Researcher: The target is a Mut7-C RNase domain-containing protein from Bdellovibrio. Its site mixes hydrophobic and charged side chains across helices and loops, so a binder must cover one kind while accommodating the other.

The target sequence: MNEKHTFLVDENLLGLVRWLRMMGFDAASFKALSDDELLKIAYHQKRILLTKDRLFFARMPENLGYLVQSEEPEDQLVEVLKHYRIMPDENALSRCFKCNTPIEEIDRDKVKDKVDAKTFSIYQSFFWCPHCQKVYWEGSHFSKMQNKVEEVRKACKFDE

The starting nanobody, numbered sequentially rather than by an antibody scheme: DVQLVESGGGLVQAGGSLRLSCAASGFTISSALMYWGRQAPGKGREWVSGIFGSGSYTAYASSVKGRFTISRDNAKNTLYLQMNNLKPEDTALYYCVKMDLSFSPDEDYGKVYYYWGQGTQVTVSS

Computed backbone of the complex, before any changes:
């Protein structure tokens, strides 16, 4: 569990928020907050503030945040983790992206009324968050995430 | 219930000092996100100073930095603002704010709730 690294992410980086949560990080985002309100939250909760706004970043105290350069959320994730030298643990993609509860395998029979018929017919293995009761399956999005986790691991190899 | 009661305002000459208090009830201030704001006549609300984390971070608006000091007394559940070298432009209704953050598993975005005190008037004469 990556409780030691927490993030506050600008609202226009929602894809990055979801990726960070999928990797097991506590990542918060809020709609329609001013820069000053975001700074208050980042200070209070000791969150790393992530933004693409150059002017907002220029106002930040040294080391409070990071100016994200990449355009695609998956690349943004790699960029951020590499910058902070954070290695995803082996349990990445095994936690609910909303509440960070470990996801559990669920019997296929119990999922039939929780997913659409096409998804149910295509996939044989399902997982769920017992807290949120959200169902997950290993689709093309999941495979893309697995490749990105491995890309991050390779990019985050350190000589230490 | 969350309640915030400000006191310590008054009339003071330029160059003078005042100490404002914000007595909090219904929650423990040691873990709360709290700050002081002010509102001058006919103007919008302005952020003044905040104390964050376990008290290890303090921040000030540029207009008051070096003159105002925020602090808190956890045993009295009270937030303070020491205001030195007061200027006429510091004339305002001063209020304390509690910022509550709430997250729902069903939503990508958190929610912010604000609690405000009634304020205490500070008037600085030249």
């Amino acid at each position: 569990m990556n409780e030691k690294h927490t993030f506050l992410v600008d609202e226009n980086l929602l894809g990055l928020v979801r990726w960070l949560r999928m990797m097991g990080f506590d990542a918060a985002s809020f709609k329609a907050l001013s820069d000053d309100e975001l700074l208050k939250i980042a200070y209070h909760q000791k969150r790393i503030l992530l933004t693409k706004d150059r002017l907002f970043f220029a106002r930040m105290p040294e080391n409070l945040g990071y100016l994200v350069q990449s355009e695609e959320p998956e690349d943004q994730l790699v960029e951020v983790l590499k910058h902070y030298r954070i290695m995803p643990d082996e349990n990445a993609l095994s936690r609910c992206f909303k509440c960070n509860t470990p996801i559990e395998e669920i019997d296929r029979d119990k999922v039939k009324d929780k997913v659409d018929a096409k998804t149910f017919s295509i996939y044989q293995s399902f997982f769920w968050c017992p807290h949120c009761q959200k169902v997950y399956w290993e689709g093309s999005h999941f495979s893309k995430m697995q490749n990105k986790v491995e890309e991050v691991r390779k990019a985050c190899k350190f000589d230490e | 219930d969350v309640q915030l009661v400000e006191s310590g305002g008054g009339l003071v000459q330029a160059g003078g000092s005042l100490r404002l208090s914000c007595a909090a009830s219904g929650f423990t201030i040691s873990s709360a996100l709290m700050y002081w704001g002010r509102q001058a006549p006919g103007k919008g609300r302005e952020w003044v100073s905040g104390i964050f984390g376990s008290g290890s971070y303090t921040a000030y608006a540029s207009s008051v930095k070096g003159r105002f000091t925020i602090s808190r007394d956890n045993a009295k559940n009270t937030l303070y603002l020491q205001m030195n070298n007061l200027k006429p432009e510091d004339t305002a209704l001063y209020y304390c704010v509690k910022m509550d953050l709430s997250f729902s598993p069903d939503e990508d975005y958190g929610k912010v709730y604000y609690y405000w005190g009634q304020g205490t008037q500070v008037t600085v004469s030249s």

Modeller: All structures and binding outcomes here are computed, not measured. The nanobody's CDR1 and CDR2 meet the target helix bearing K40, Y43 and H44, while CDR3 stretches across target F30 toward K98. Each trial is compared with the reference, the best design so far.

Researcher: Binder Y35 in CDR1 rests against target K40, and Y114 in CDR3 hydrogen-bonds to target E37. After Y35L/Y114W, does predicted binding go down?

Modeller: Yes, sharply, and no reliable complex emerges. Both substitutions remove a hydroxyl near charged target residues, which may matter, but their effects cannot be separated.

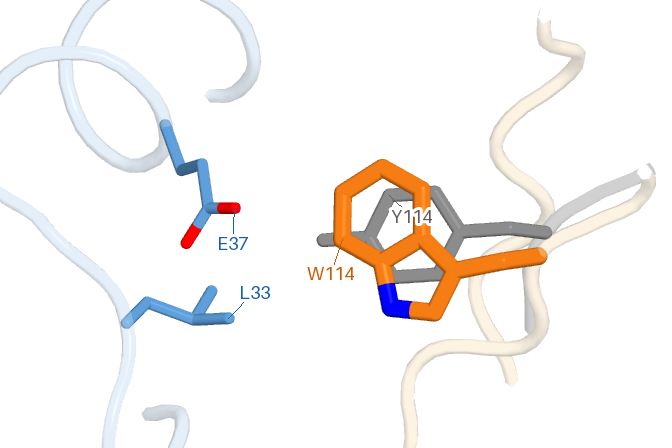
Y114W beside target L33 and E37, with the old side chain gray, the new one orange and target residues blue. Only one of the repeated predictions is pictured each time, with dashes for its possible hydrogen bonds; the text counts only contacts that most of the models share.

Researcher: In CDR3, F103 lies against target A28 and F30, while D106 grazes target K98. Does F103E/D106N reduce predicted affinity?

Modeller: No, it raises it, and this becomes the reference. E103 hydrogen-bonds to target N100, and N106 meets target C132. Elsewhere, binder Y35 and I51 gain hydrogen bonds to target E37 and K40, while binder G53 loses its bond to H44. The new polar contacts plausibly outweigh the lost aromatic packing.

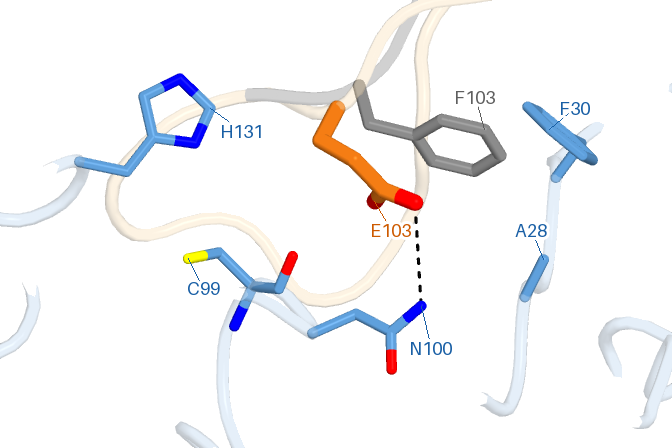
F103E with target A28, F30, N100 and H131.

Researcher: Y35 now bonds to target E37, and L101 in CDR3 covers target F30 and I41. Does Y35V/L101V improve modelled binding?

Modeller: No, it makes it far worse, leaving no trustworthy pose. Both side chains shorten and may no longer reach their partners.

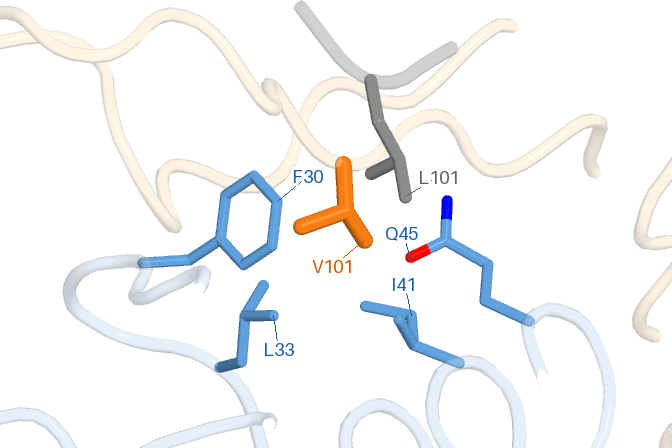
L101V, overlaid on the earlier pose, with target F30, I41 and Q45.

Researcher: The backbone of M34 in CDR1 bonds to target K40, and N106 touches target C132. Is M34Y/N106W expected to increase affinity?

Modeller: No, a large decrease is expected, and the placement is uncertain. Position 34 usually points into a nanobody's core, so tyrosine might disturb the fold; tryptophan could equally crowd the target.

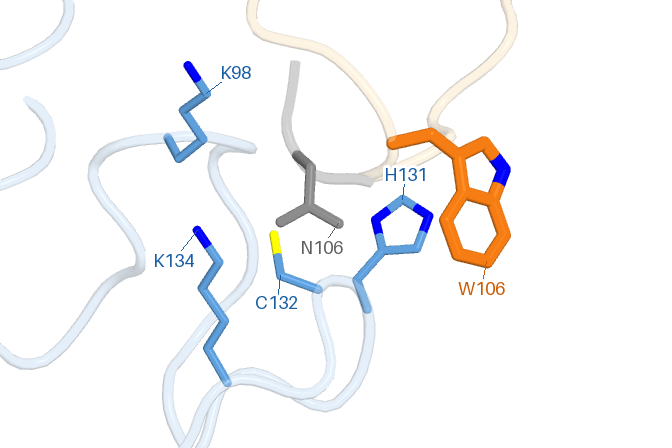
N106W, overlaid on the earlier pose, with target K98, H131 and C132.

Researcher: V112 in CDR3 sits against target F30 and L33, and Y35 still bonds to E37. With Y35V/V112T, does predicted binding fall?

Modeller: Yes, steeply, with no dependable pose. Threonine brings a hydroxyl to a hydrophobic patch, but losing Y35, common to three unfavorable trials, could be explanation enough.

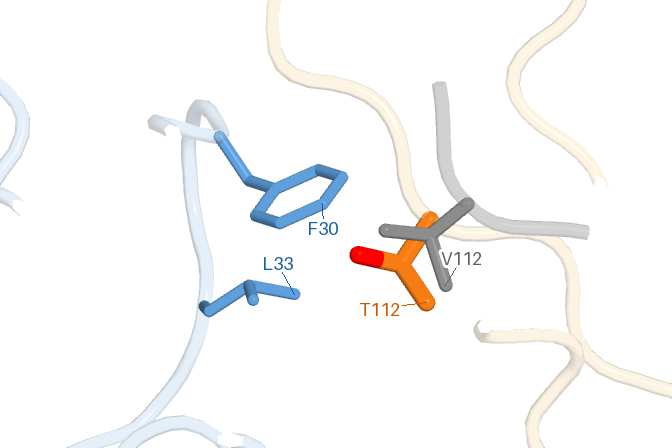
V112T, overlaid on the earlier pose, with target F30 and L33.

Researcher: L101 covers target F30 and I41, while S104 in CDR3 only brushes target C99 and H131. Does L101T/S104A lower computed affinity?

Modeller: No, it raises it, and both substitutions enter the reference. T101 keeps the packing and adds a hydrogen bond to target Q45; A104 remains peripheral. The backbones of binder L33 and G53 bond to target H44, while the bonds Y35 and I51 had gained disappear. Threonine's methyl and hydroxyl seem suited to this boundary between nonpolar and polar surface, though its contribution is not isolated.

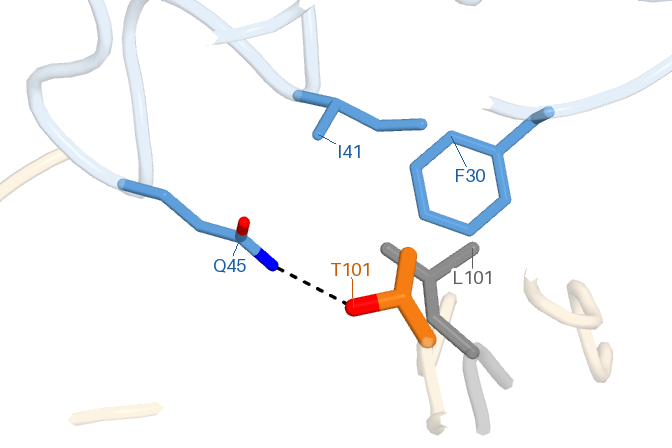
L101T with target F30, I41 and Q45.

Researcher: Y57 in CDR2 leans on target Y43, and T101 contacts F30, I41 and Q45. Does Y57I/T101Y improve predicted binding?

Modeller: No, it becomes much worse, and no convincing complex forms. Isoleucine gives up an aromatic pairing, and tyrosine may be too bulky at 101.

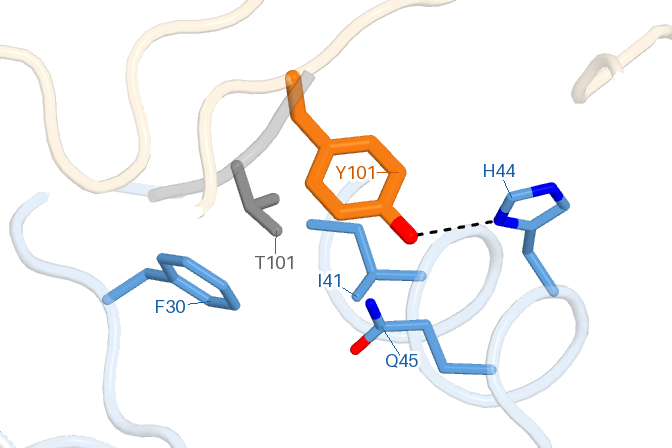
T101Y with target F30, I41, H44 and Q45.

Researcher: In CDR3, P105 touches target H131. Y109 spans target E11, L14 and S29 through K31, bonding to the E11 backbone. Is P105R/Y109R expected to increase affinity?

Modeller: No, a large drop is expected, without a reliable pose. Likely costs include losing a broadly packed ring, loosening the loop and adding positive charge near basic target residues.

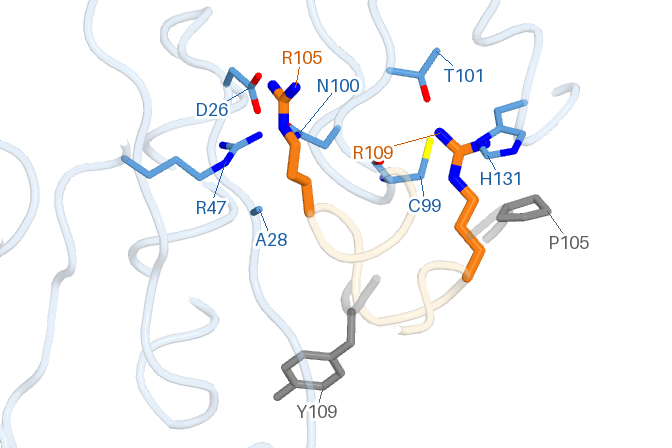
P105R/Y109R, overlaid on the earlier pose, with target D26, A28, R47, N100 and H131.

Researcher: F52 in CDR2 contacts target K40 and H44. D108 in CDR3 touches target L14 and forms salt bridges with R18 and K98. After F52Y/D108W, does modelled binding weaken?

Modeller: No, it strengthens, making this the reference. Y52 also reaches target Y43. W108 lies against L14, R18, F97 and K98, retaining a backbone bond to target R21. Arginine and lysine have hydrocarbon stems that can support an indole, so broader packing may repay the lost salt bridges. Either substitution could contribute.

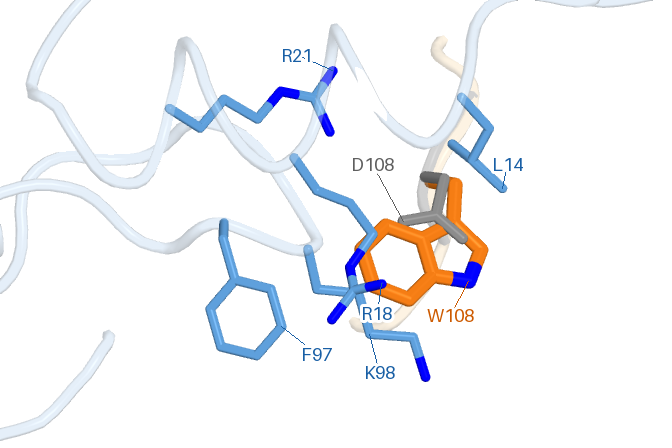
D108W with target L14, R18, R21, F97 and K98.

Researcher: In CDR3, S102 skims target F30, and E107 skims K98 and C99. Does S102E/E107S reduce predicted affinity?

Modeller: No, it stays about level, so the reference stands. E102 finds no lasting partner and S107 remains marginal, suggesting that neither position carries much of the interface.

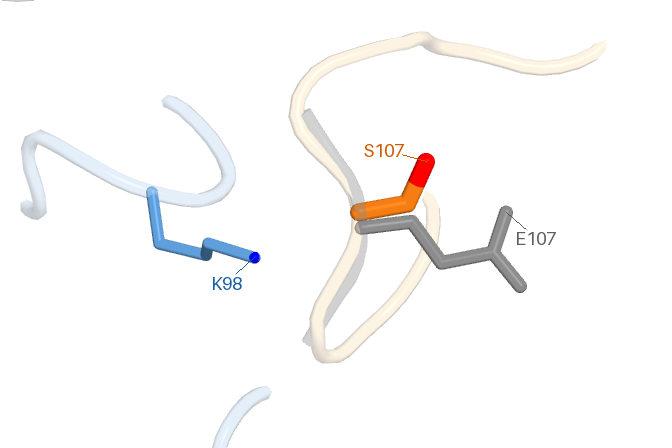
E107S beside target K98.

Researcher: Y52 contacts target K40, Y43 and H44, and Y109 bonds to E11 while covering S29 through K31. Does Y52F/Y109V improve computed binding?

Modeller: No, it makes it far worse. F52 keeps the same partners, whereas V109 loses both the bond and the packing with E11. That points toward position 109, without proving it.

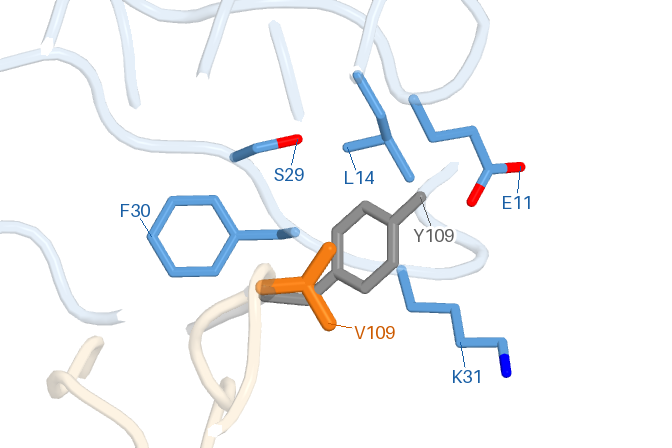
Y109V with target E11, S29, F30 and K31.

Researcher: Y57 rests on target Y43. E103 bonds to target N100 but sits near the like charge of D26. Is Y57F/E103G expected to increase affinity?

Modeller: No, a decrease is expected. F57 still meets Y43, but G103 merely grazes target H131. Losing the N100 bond and making the loop more flexible probably cost more than relieving the repulsion saves.

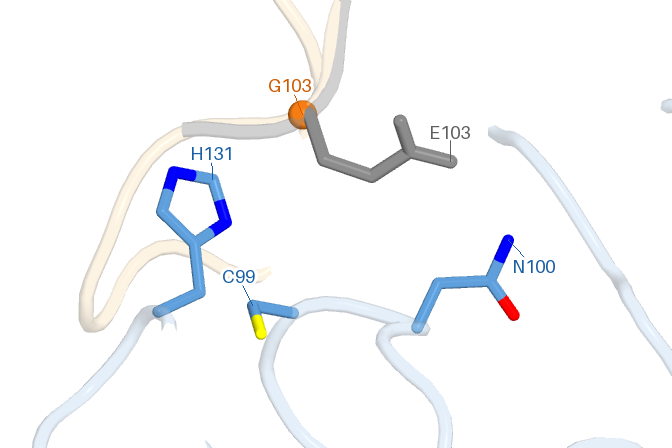
E103G with target C99, N100 and H131.

Researcher: With Y57 on target Y43 and Y109 bonded to E11, does Y57R/Y109F send predicted binding down?

Modeller: Yes, a long way. R57 keeps contact with Y43 and bonds to its backbone. F109 packs broadly but cannot bond to E11, and binder L33 loses its bond to H44. The Y109 hydroxyl looks valuable, although R57 may share responsibility.

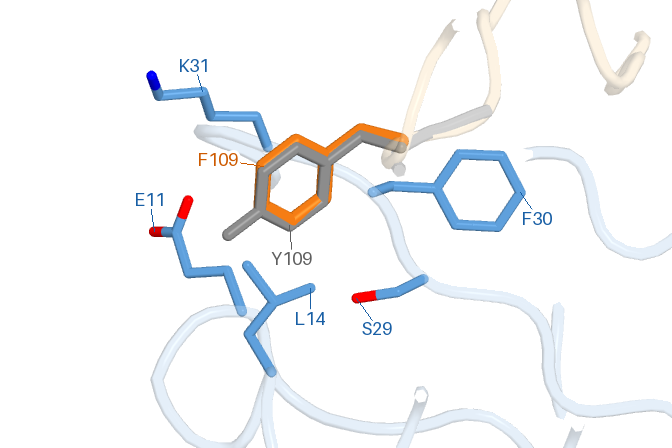
Y109F with target E11, L14, S29, F30 and K31.

Researcher: The backbone of G53 in CDR2 bonds to target H44, and T101 bonds to Q45 beside F30 and I41. Does G53D/T101W reduce modelled affinity?

Modeller: Yes, greatly. W101 keeps those contacts and reaches H44, yet binder positions 31, 33 and 53 all lose their backbone bonds to that histidine. Added bulk on either side may displace it.

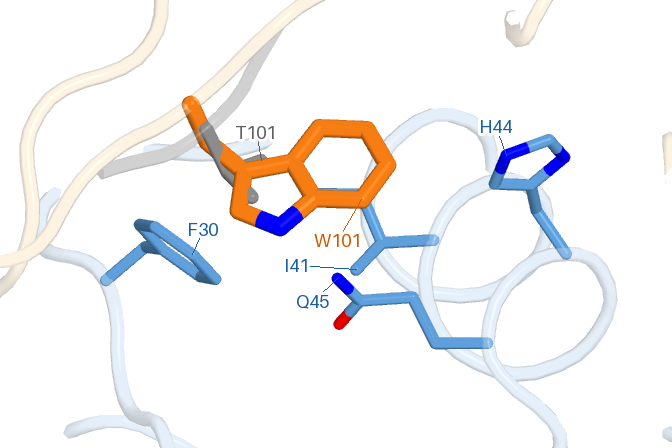
T101W with target F30, I41, H44 and Q45.

Researcher: Y52 lies across target K40, Y43 and H44, and P105 touches H131. Does Y52H/P105V improve predicted binding?

Modeller: No, it is far worse, with no credible pose. A smaller, more polar ring may cover the helix poorly, or the loop may need proline's rigidity.

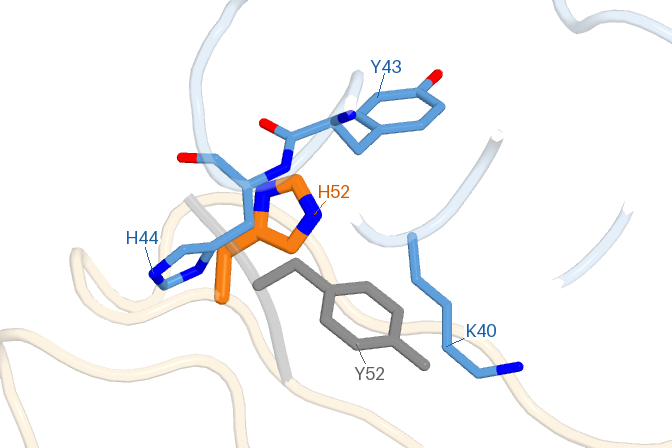
Y52H, overlaid on the earlier pose, with target K40, Y43 and H44.

Researcher: Which design comes out best?

Modeller: The one carrying F52Y/L101T/F103E/S104A/D106N/D108W. It has a confidently modelled interface and is predicted to bind far better than the start.

Its sequence: DVQLVESGGGLVQAGGSLRLSCAASGFTISSALMYWGRQAPGKGREWVSGIYGSGSYTAYASSVKGRFTISRDNAKNTLYLQMNNLKPEDTALYYCVKMDTSEAPNEWYGKVYYYWGQGTQVTVSS

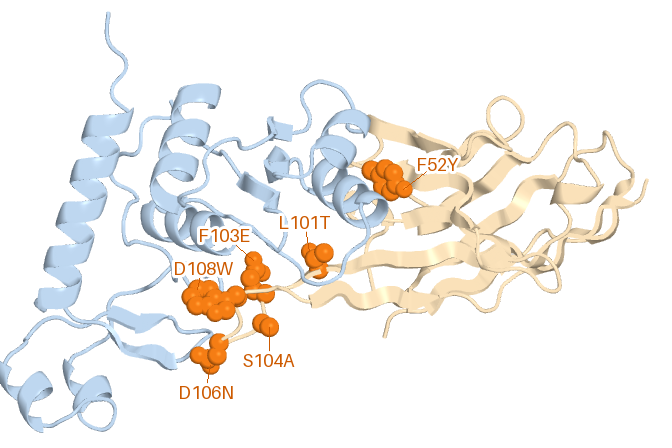
The final complex, with the target pale blue, the binder pale orange and substituted side chains as orange spheres.

Researcher: What does this target want from a binder?

Modeller: Substitutions came in pairs, so individual preferences are inferences. Along the helix, the predictions favor tyrosines at binder positions 35, 52 and 57, with room for the backbone at 31, 33 and glycine 53 to bond to target H44.

In CDR3, they favor threonine at 101 between target I41 and Q45, glutamate at 103 for N100, and asparagine at 106 by C132. Tryptophan at 108 covers the patch around R18 and F97, while tyrosine at 109 supplies both packing and a hydroxyl for E11. Binder P105, V112 and Y114 are best kept, while 102 and 107 appear tolerant. The predictions disfavor aliphatic replacements at 35, large rings at 101, crowding around target H44, and loss of the hydroxyl at 109.